# Side-chain swaps in a nanobody directed at an S4 domain protein

A loop leucine, with an aspartate beside it, lies at the centre of the modelled binding site on the target, an RNA-binding S4 domain-containing protein from Alphaproteobacteria.

Target sequence: MTGEAQRIDKWLFFARIVKSRSLAQKLAVSGAVRVNREKIASASRLVRPGDVLTLAMPREIRVLRILDAGERRGPAPEARQLYEDLGTPSAAPDGGEGA

Starting nanobody (VHH): QVQLVESGGGLVQAGGSLRLSCAASGLTFSIIQVAWFRRAPGKEREFVAAISWRGGSTYYADSVKGRFTISRDHAKNTVSLQMNSLRPEDTAVYYCAAHVLRPPGGGPPPRLRKYWGQGTRVTVSA

Computed backbone of the complex, before any changes:
Amino acid sequence: MTGEAQRIDKWLFFARIVKSRSLAQKLAVSGAVRVNREKIASASRLVRPGDVLTLAMPREIRVLRILDAGERRGPAPEARQLYEDLGTPSAAPDGGEGA
Amino acid sequence: QVQLVESGGGLVQAGGSLRLSCAASGLTFSIIQVAWFRRAPGKEREFVAAISWRGGSTYYADSVKGRFTISRDHAKNTVSLQMNSLRPEDTAVYYCAAHVLRPPGGGPPPRLRKYWGQGTRVTVSA
């Protein structure tokens, strides 16, 4: 559970990043996905809690931190628990928030 | 280590209210998000509500939306779940879970950890 690896195509689907498993697979093999800055080309690439995804979506770039593997494709509020949205990378430093 | 302690559970009549609390304590850490889950007898654990720590965004399961309110207190490192208009089907053990990181500059590189509390029982009688 905690720290457990999950295929990126399943994770994208369970987290409701894409609408279907087929779209998740297409996204992963298309070169639109980076895991910890490494571009990937396999839908079976394993991801883990703590990994940072960069997703070149058709209308936007999303940067997400994986918080958990999914167990199912639940309702949107539940799926939102699987990741932290880090937004677009920016030049602003991440200072002072550790207190 | 981070410890989560839930409180506020108990027995209440349908239509009543309870306020659950989840207190996080331990060595230096940064909370990312806190969520409540529940497990009713004979059922799978289900998501109830969550709050993003920094932004304060809240998320609710459809079955509790409008009746439950999640909130956080940065000073006390606590999250509360105000449960109003309780129904017998809300009967469950409620667990809080938190995703945390150690802050930058405080030692080893930040690591994502997930912690669970031990649960607090809520019983809603007809």

All structures and changes in binding are computed, and none is confirmed by measurement. Numbering is sequential along each chain. Each design is built on the best so far, called the parent sequence, and its swaps carry forward only where stated.

## S30K, A50S and K114Q

Compared with the parent sequence, this variant is predicted to bind far worse. Binder Lys114, in CDR3, forms a salt bridge with target Asp68, whereas binder Ser30 and Ala50 make little or no contact. No reliable pose emerges. The lost charge is a plausible cause, although the swaps are not separated.

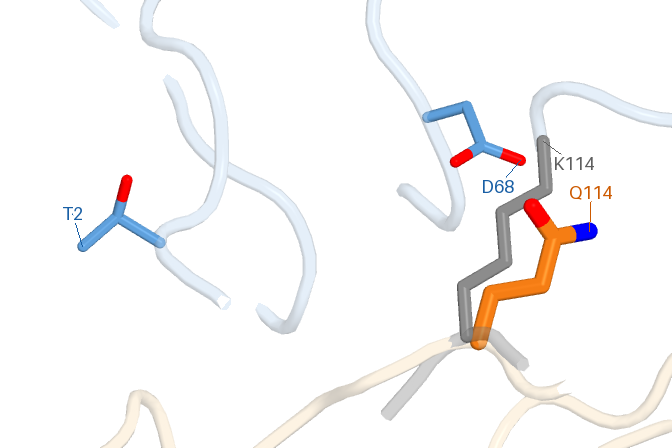
K114Q near target Thr2 and Asp68, with the old side chain gray, the new one orange and target residues blue. The close-ups each come from a single predicted structure, whose polar contacts are dashed; a bond that most other predictions lack is treated as absent in the text.

## A35H and H99I

Adding A35H and H99I should make binding much weaker. In the parent sequence, CDR3 His99 hydrogen-bonds to target Asp68 and the Leu67 backbone, while CDR1 Ala35 has no lasting contact. The variant cannot be placed with confidence. Isoleucine's side chain cannot form those bonds, but added bulk at 35 may also matter.

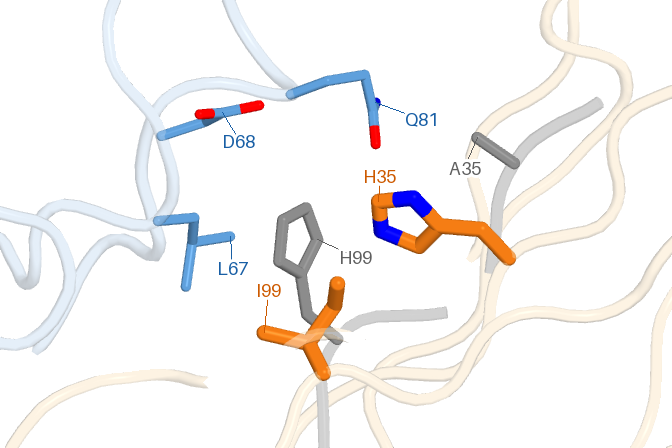
H99I and A35H with target Leu67, Asp68 and Gln81.

## L101S and K114R

Under L101S and K114R, predicted affinity hardly moves. The binder loses Leu101's faint touch on target Arg65. Although the pose shifts, its Arg114 keeps the salt bridge to target Asp68 and hydrogen-bonds to Gln81, suggesting that either positive side chain can serve.

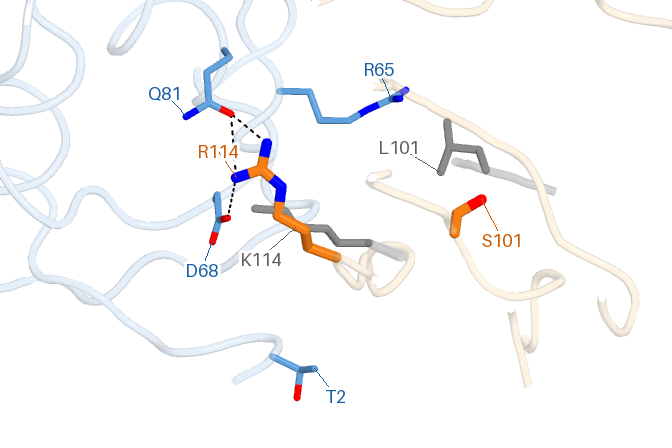
K114R and L101S with target Thr2, Arg65, Asp68 and Gln81.

## R54H and P103N

This variant's computed binding is about equal to that of the parent sequence. CDR2 Arg54 rests against target Glu97, a contact histidine drops, and CDR3 position 103 has no stable partner either way. Binder Ile32 gains contact with target Leu67. The contact with the target's tail appears dispensable.

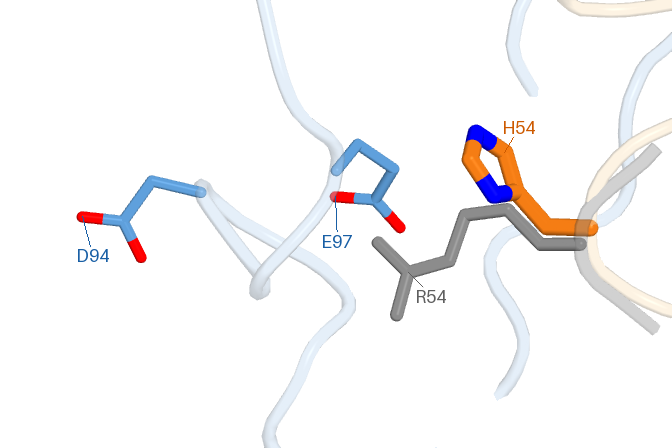
R54H with target Asp94 and Glu97.

## K114D

Introducing K114D should weaken binding greatly. An acid replaces the lysine paired with target Asp68, and no dependable pose results. This lone swap probably turns attraction into repulsion.

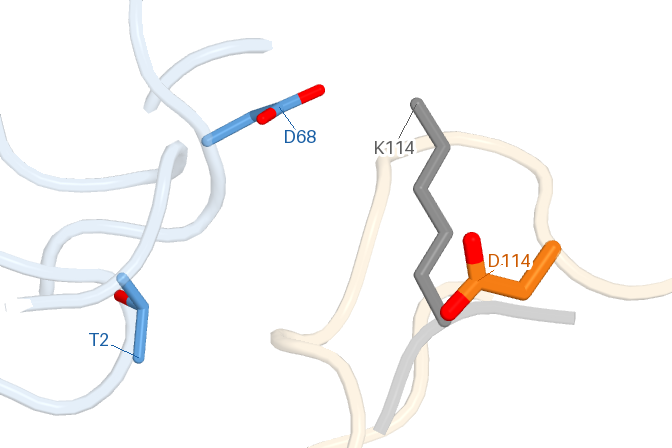
K114D with target Thr2 and Asp68.

## Y59Q and K114H

With Y59Q and K114H, modelled affinity falls steeply. CDR2 Tyr59 originally lies against Pro77 and Arg80 of the target helix. Glutamine lacks its ring, and a mostly neutral histidine is a poor charge partner for target Asp68. Either loss could explain why the variant finds no clear orientation.

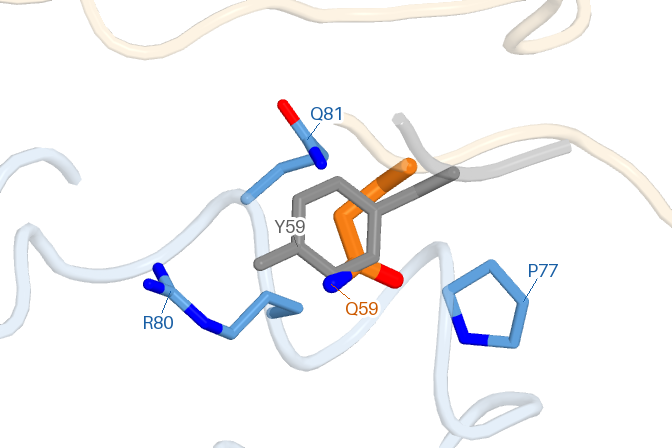
Y59Q with target Pro77, Arg80 and Gln81.

## I32Y, H99L and L112I

Set against the parent sequence, this design is predicted to bind much worse. Beforehand, binder Ile32 meets target Glu84, and binder Leu112 covers target Pro49, Gly50 and Leu67. The new pose is uncertain. Losing the hydrogen bonds of binder His99 is again a candidate cause, alongside altered shape at 32 and 112.

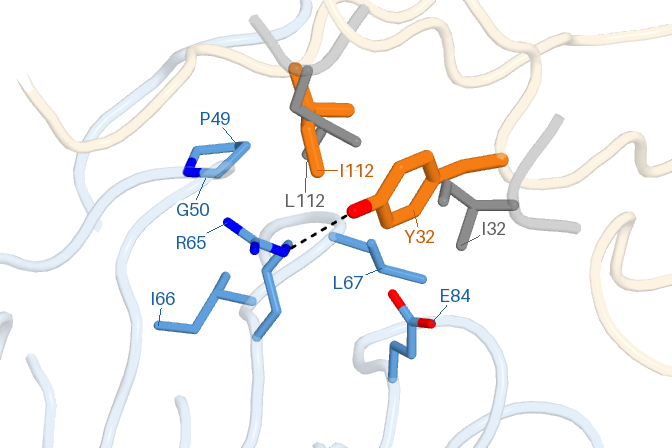
L112I and I32Y with target Pro49, Gly50, Arg65, Ile66, Leu67 and Glu84.

## S30Y, I32K and A50Q

These swaps are expected to loosen binding severely. Lysine could in principle pair with target Glu84, which binder Ile32 touches, yet no credible complex is obtained. Binder Ser30 only grazes target Gly98, and binder Ala50 has no consistent partner, so the contacts do not single out a cause.

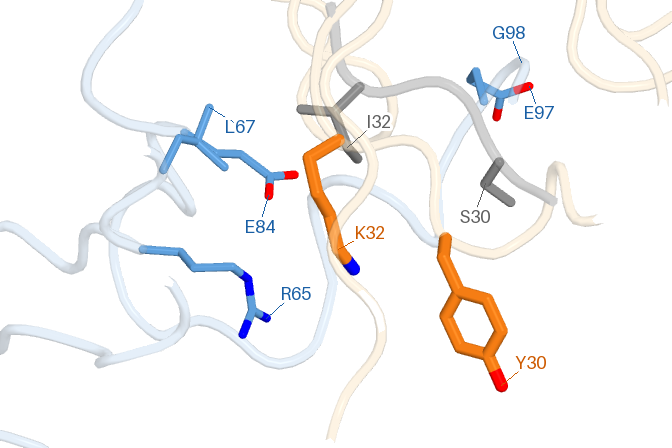
I32K and S30Y with target Arg65, Leu67, Glu84, Glu97 and Gly98.

## K114Y

Under K114Y, computed affinity drops sharply. Tyrosine can donate a hydrogen bond but cannot reproduce the salt bridge to target Asp68, and the binder has no well-defined placement. Hydrogen-bonding ability alone seems insufficient here.

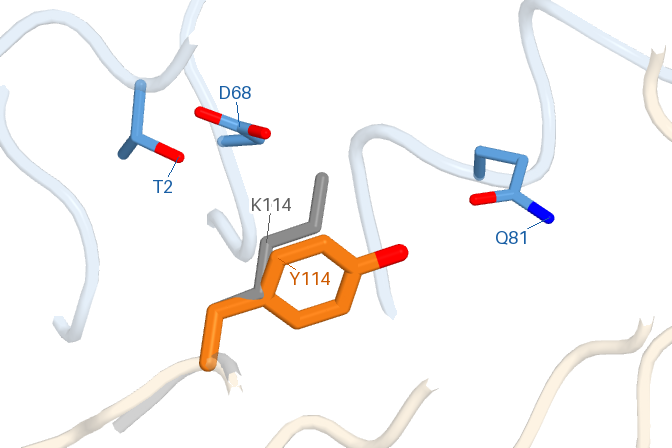
K114Y with target Thr2, Asp68 and Gln81.

## Y59E and K114G

Predicted binding for this pair is far poorer than for the parent sequence. Glycine removes the side chain that reaches target Asp68, while glutamate replaces the ring lying on target Pro77 and Arg80. No trustworthy pose remains, and the change at 114 could account for that alone.

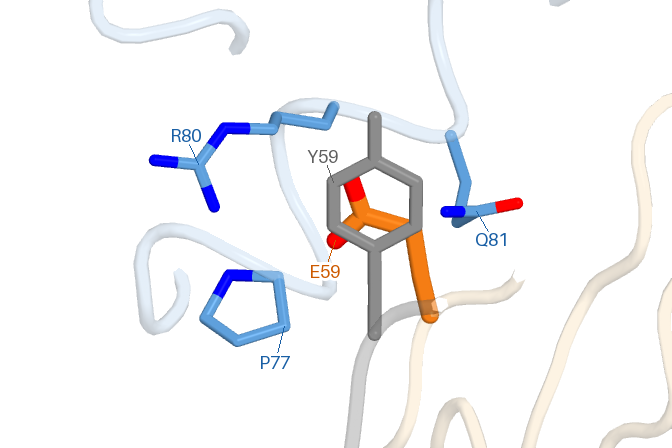
Y59E with target Pro77, Arg80 and Gln81.

## A50H, L101Q and K114Y

Adding these swaps should leave binding far weaker. Binder Ala50 and Leu101 have little contact to lose, and the variant's pose is unresolved. K114Y is damaging by itself, so the missing salt bridge to target Asp68 is probably explanation enough.

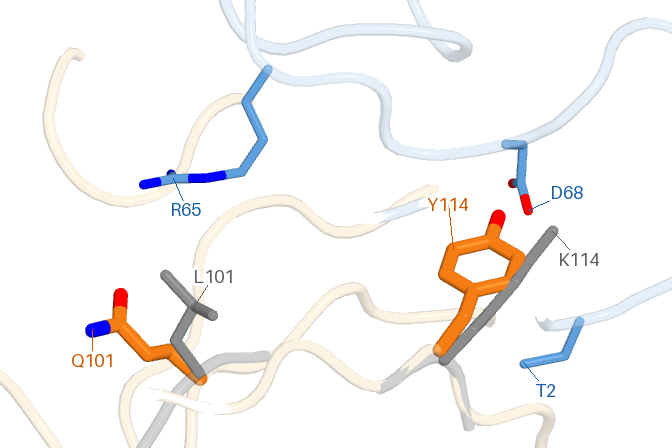
K114Y and L101Q, laid onto the earlier design's pose, with target Thr2, Arg65 and Asp68.

## Q33R

Under Q33R, predicted affinity rises. CDR1 Gln33 contacts target Leu67 and Gln81, bonding to the latter's backbone. Arginine stays on Leu67 and hydrogen-bonds to target Gln81 and the backbones of Arg80 and Tyr83. Its longer reach and extra donors plausibly suit the carbonyls at the helix end. This design becomes the parent sequence.

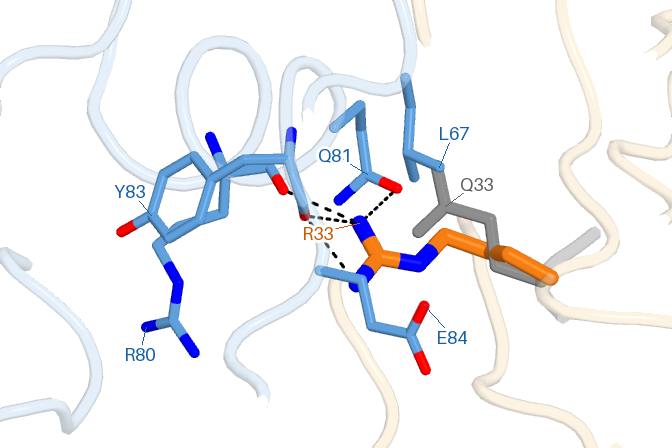
Q33R with target Leu67, Arg80, Gln81, Tyr83 and Glu84.

## I32N, R33Q and L112V

Relative to its Arg33 parent sequence, this variant is predicted to bind better. Binder Asn32 hydrogen-bonds to target Glu84, where isoleucine only packed, and the restored Gln33 keeps just the target Leu67 contact. The smaller Val112 still covers target Pro49, Gly50 and Leu67.

Elsewhere, binder Arg111 settles against target Arg48, and binder His99 loses its bond to the target backbone. No single swap can be credited for the gain, and all three carry forward.

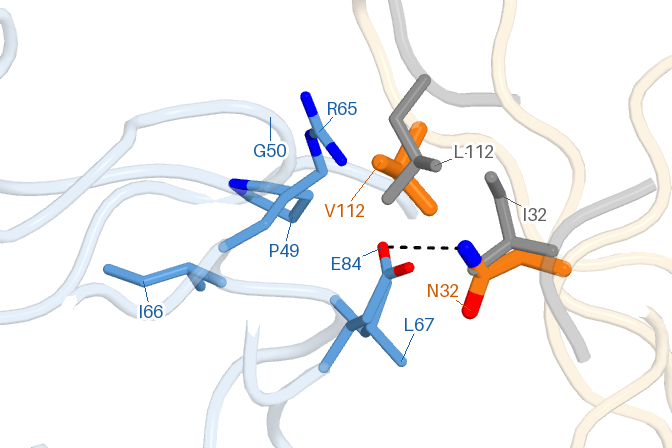
L112V and I32N with target Pro49, Gly50, Arg65, Ile66, Leu67 and Glu84.

## P109G and R113K

Together, P109G and R113K should weaken binding. CDR3 Pro109 sits against target Asn36 and Gly50, and binder Arg113 brushes target Thr2. Neither replacement holds a contact. Glycine removes packing surface and may also make the loop more flexible.

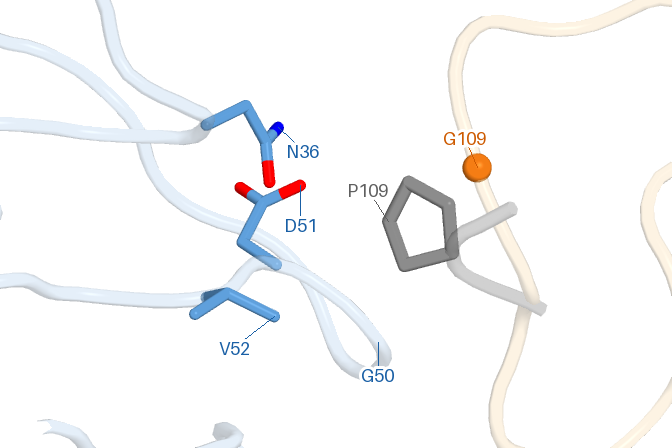
P109G with target Asn36, Gly50, Asp51 and Val52.

## R113K

With R113K alone, modelled affinity is essentially unchanged. Only the marginal touch on target Thr2 disappears, which points to P109G as the source of the preceding decline.

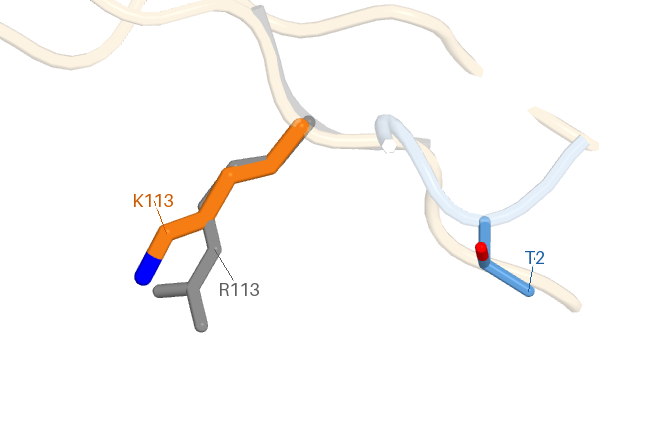
R113K with target Thr2.

## Q33Y and R111M

Computed binding for this variant is far below that of the parent sequence. Binder Gln33 originally rests on target Leu67, and binder Arg111 lies against the like-charged target Arg48. Methionine would remove that repulsion, yet no convincing pose appears. Tyrosine may be too bulky, or the arginine may be useful despite its neighbour.

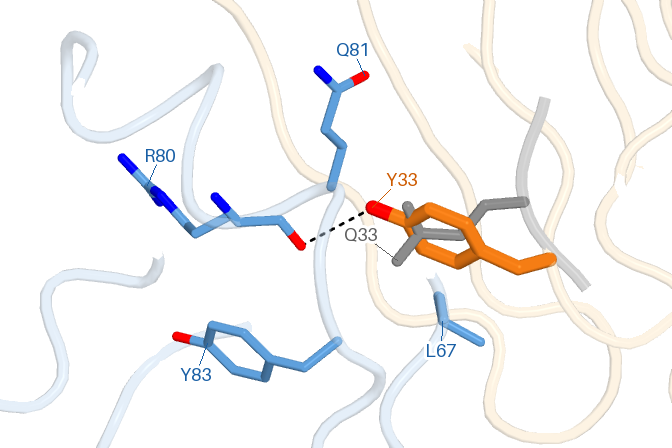
Q33Y with target Leu67, Arg80, Gln81 and Tyr83.

## Q33L and K114H

Introducing Q33L and K114H should make binding much looser. Leucine could in principle keep glutamine's contact with target Leu67, but histidine is unlikely to sustain the salt bridge to target Asp68. The pose is indeterminate, and earlier designs make position 114 the likelier cause.

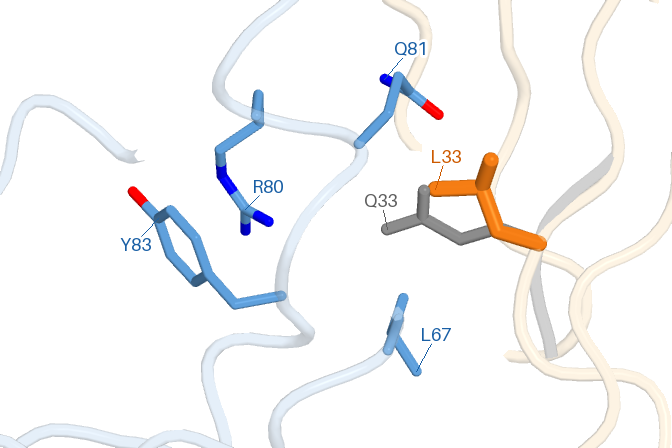
Q33L, laid onto the earlier design's pose, with target Leu67, Arg80, Gln81 and Tyr83.

## N32I and P109H

Under N32I and P109H, predicted affinity increases. Binder Ile32 trades the hydrogen bond with target Glu84 for packing against both Glu84 and Leu67. Binder His109 retains proline's contact with target Asn36, though not with Gly50.

Binder Gln33 regains its bond to the target Gln81 backbone, and binder Val112 forms a main-chain hydrogen bond with target Pro49. Binder Arg111 no longer presses on target Arg48. The gain may reflect this wider adjustment, and both swaps are kept, their separate effects unknown.

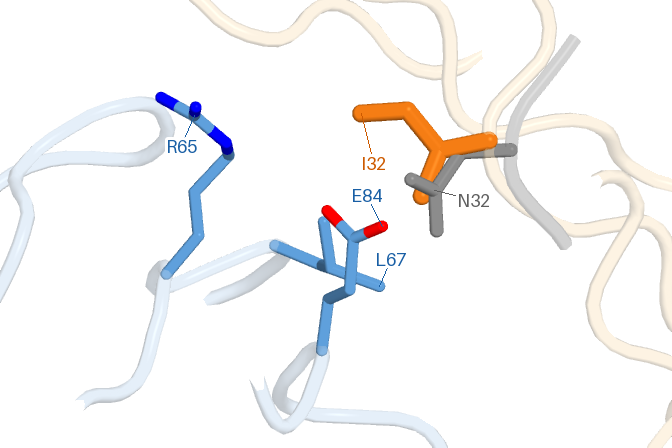
N32I with target Arg65, Leu67 and Glu84.

## H109G, R111K and V112Y

Compared with the parent sequence, this design is predicted to bind far worse. Gly109 gives up the contact with target Asn36. Lys111 loses arginine's salt bridge to target Asp51 and its hydrogen bond to the Pro49 backbone. Tyr112 stays on target Pro49 and Gly50 but exchanges Leu67 for Arg65 and loses the main-chain bond.

The pose shifts, and binder Leu101 leaves target Arg65. The large ring may displace CDR3, although no swap is isolated.

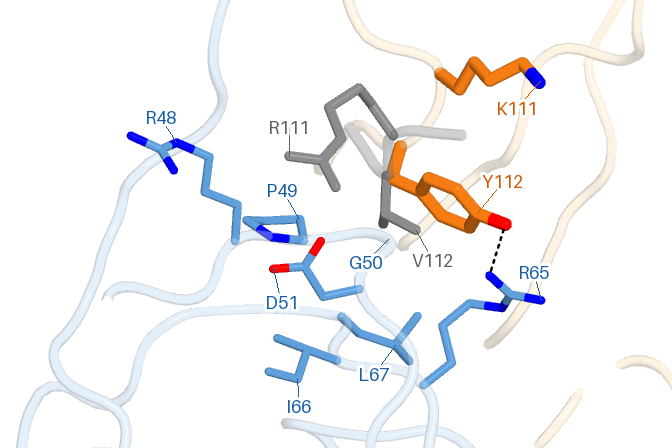
V112Y and R111K with target Arg48, Pro49, Gly50, Asp51, Arg65, Ile66 and Leu67.

## The final design and what the target favors

The best design overall comes from the N32I and P109H step. With positions 32 and 33 restored, it differs from the start only by P109H and L112V, yet is predicted to bind far better, with a confidently modelled interface.

Final sequence: QVQLVESGGGLVQAGGSLRLSCAASGLTFSIIQVAWFRRAPGKEREFVAAISWRGGSTYYADSVKGRFTISRDHAKNTVSLQMNSLRPEDTAVYYCAAHVLRPPGGGPHPRVRKYWGQGTRVTVSA

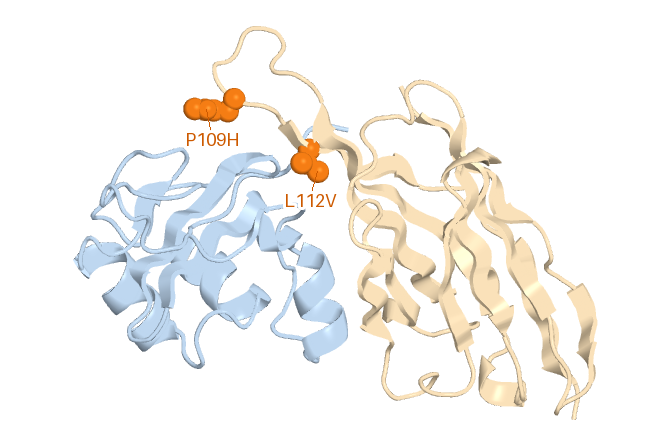
The final complex, with the target pale blue, the binder pale orange and side chains that differ from the start as orange spheres.

The predictions most clearly favor a positive charge at binder position 114, lysine or arginine, facing target Asp68. Nearby, binder His99 hydrogen-bonds to the same aspartate. Designs with an aliphatic residue at 99 fare badly, though always alongside other swaps.

Around target Leu67, the favored binder has Ile32, a compact Val112 and a long hydrogen-bond donor at 33. Glutamine fills that role in the final design, and arginine improves on it in the starting background. In CDR3, histidine or proline at 109 reaches target Asn36, Arg111 pairs with target Asp51, and Leu101 rests on target Arg65. The binder's aromatic Phe47 and Tyr59 cover the target helix, although neither is tested alone.

The predictions argue against neutral or acidic residues at 114 and glycine at 109, and more tentatively against tyrosine at 32, 33 or 112. Positions 54, 103 and 113 appear to tolerate the swaps tried.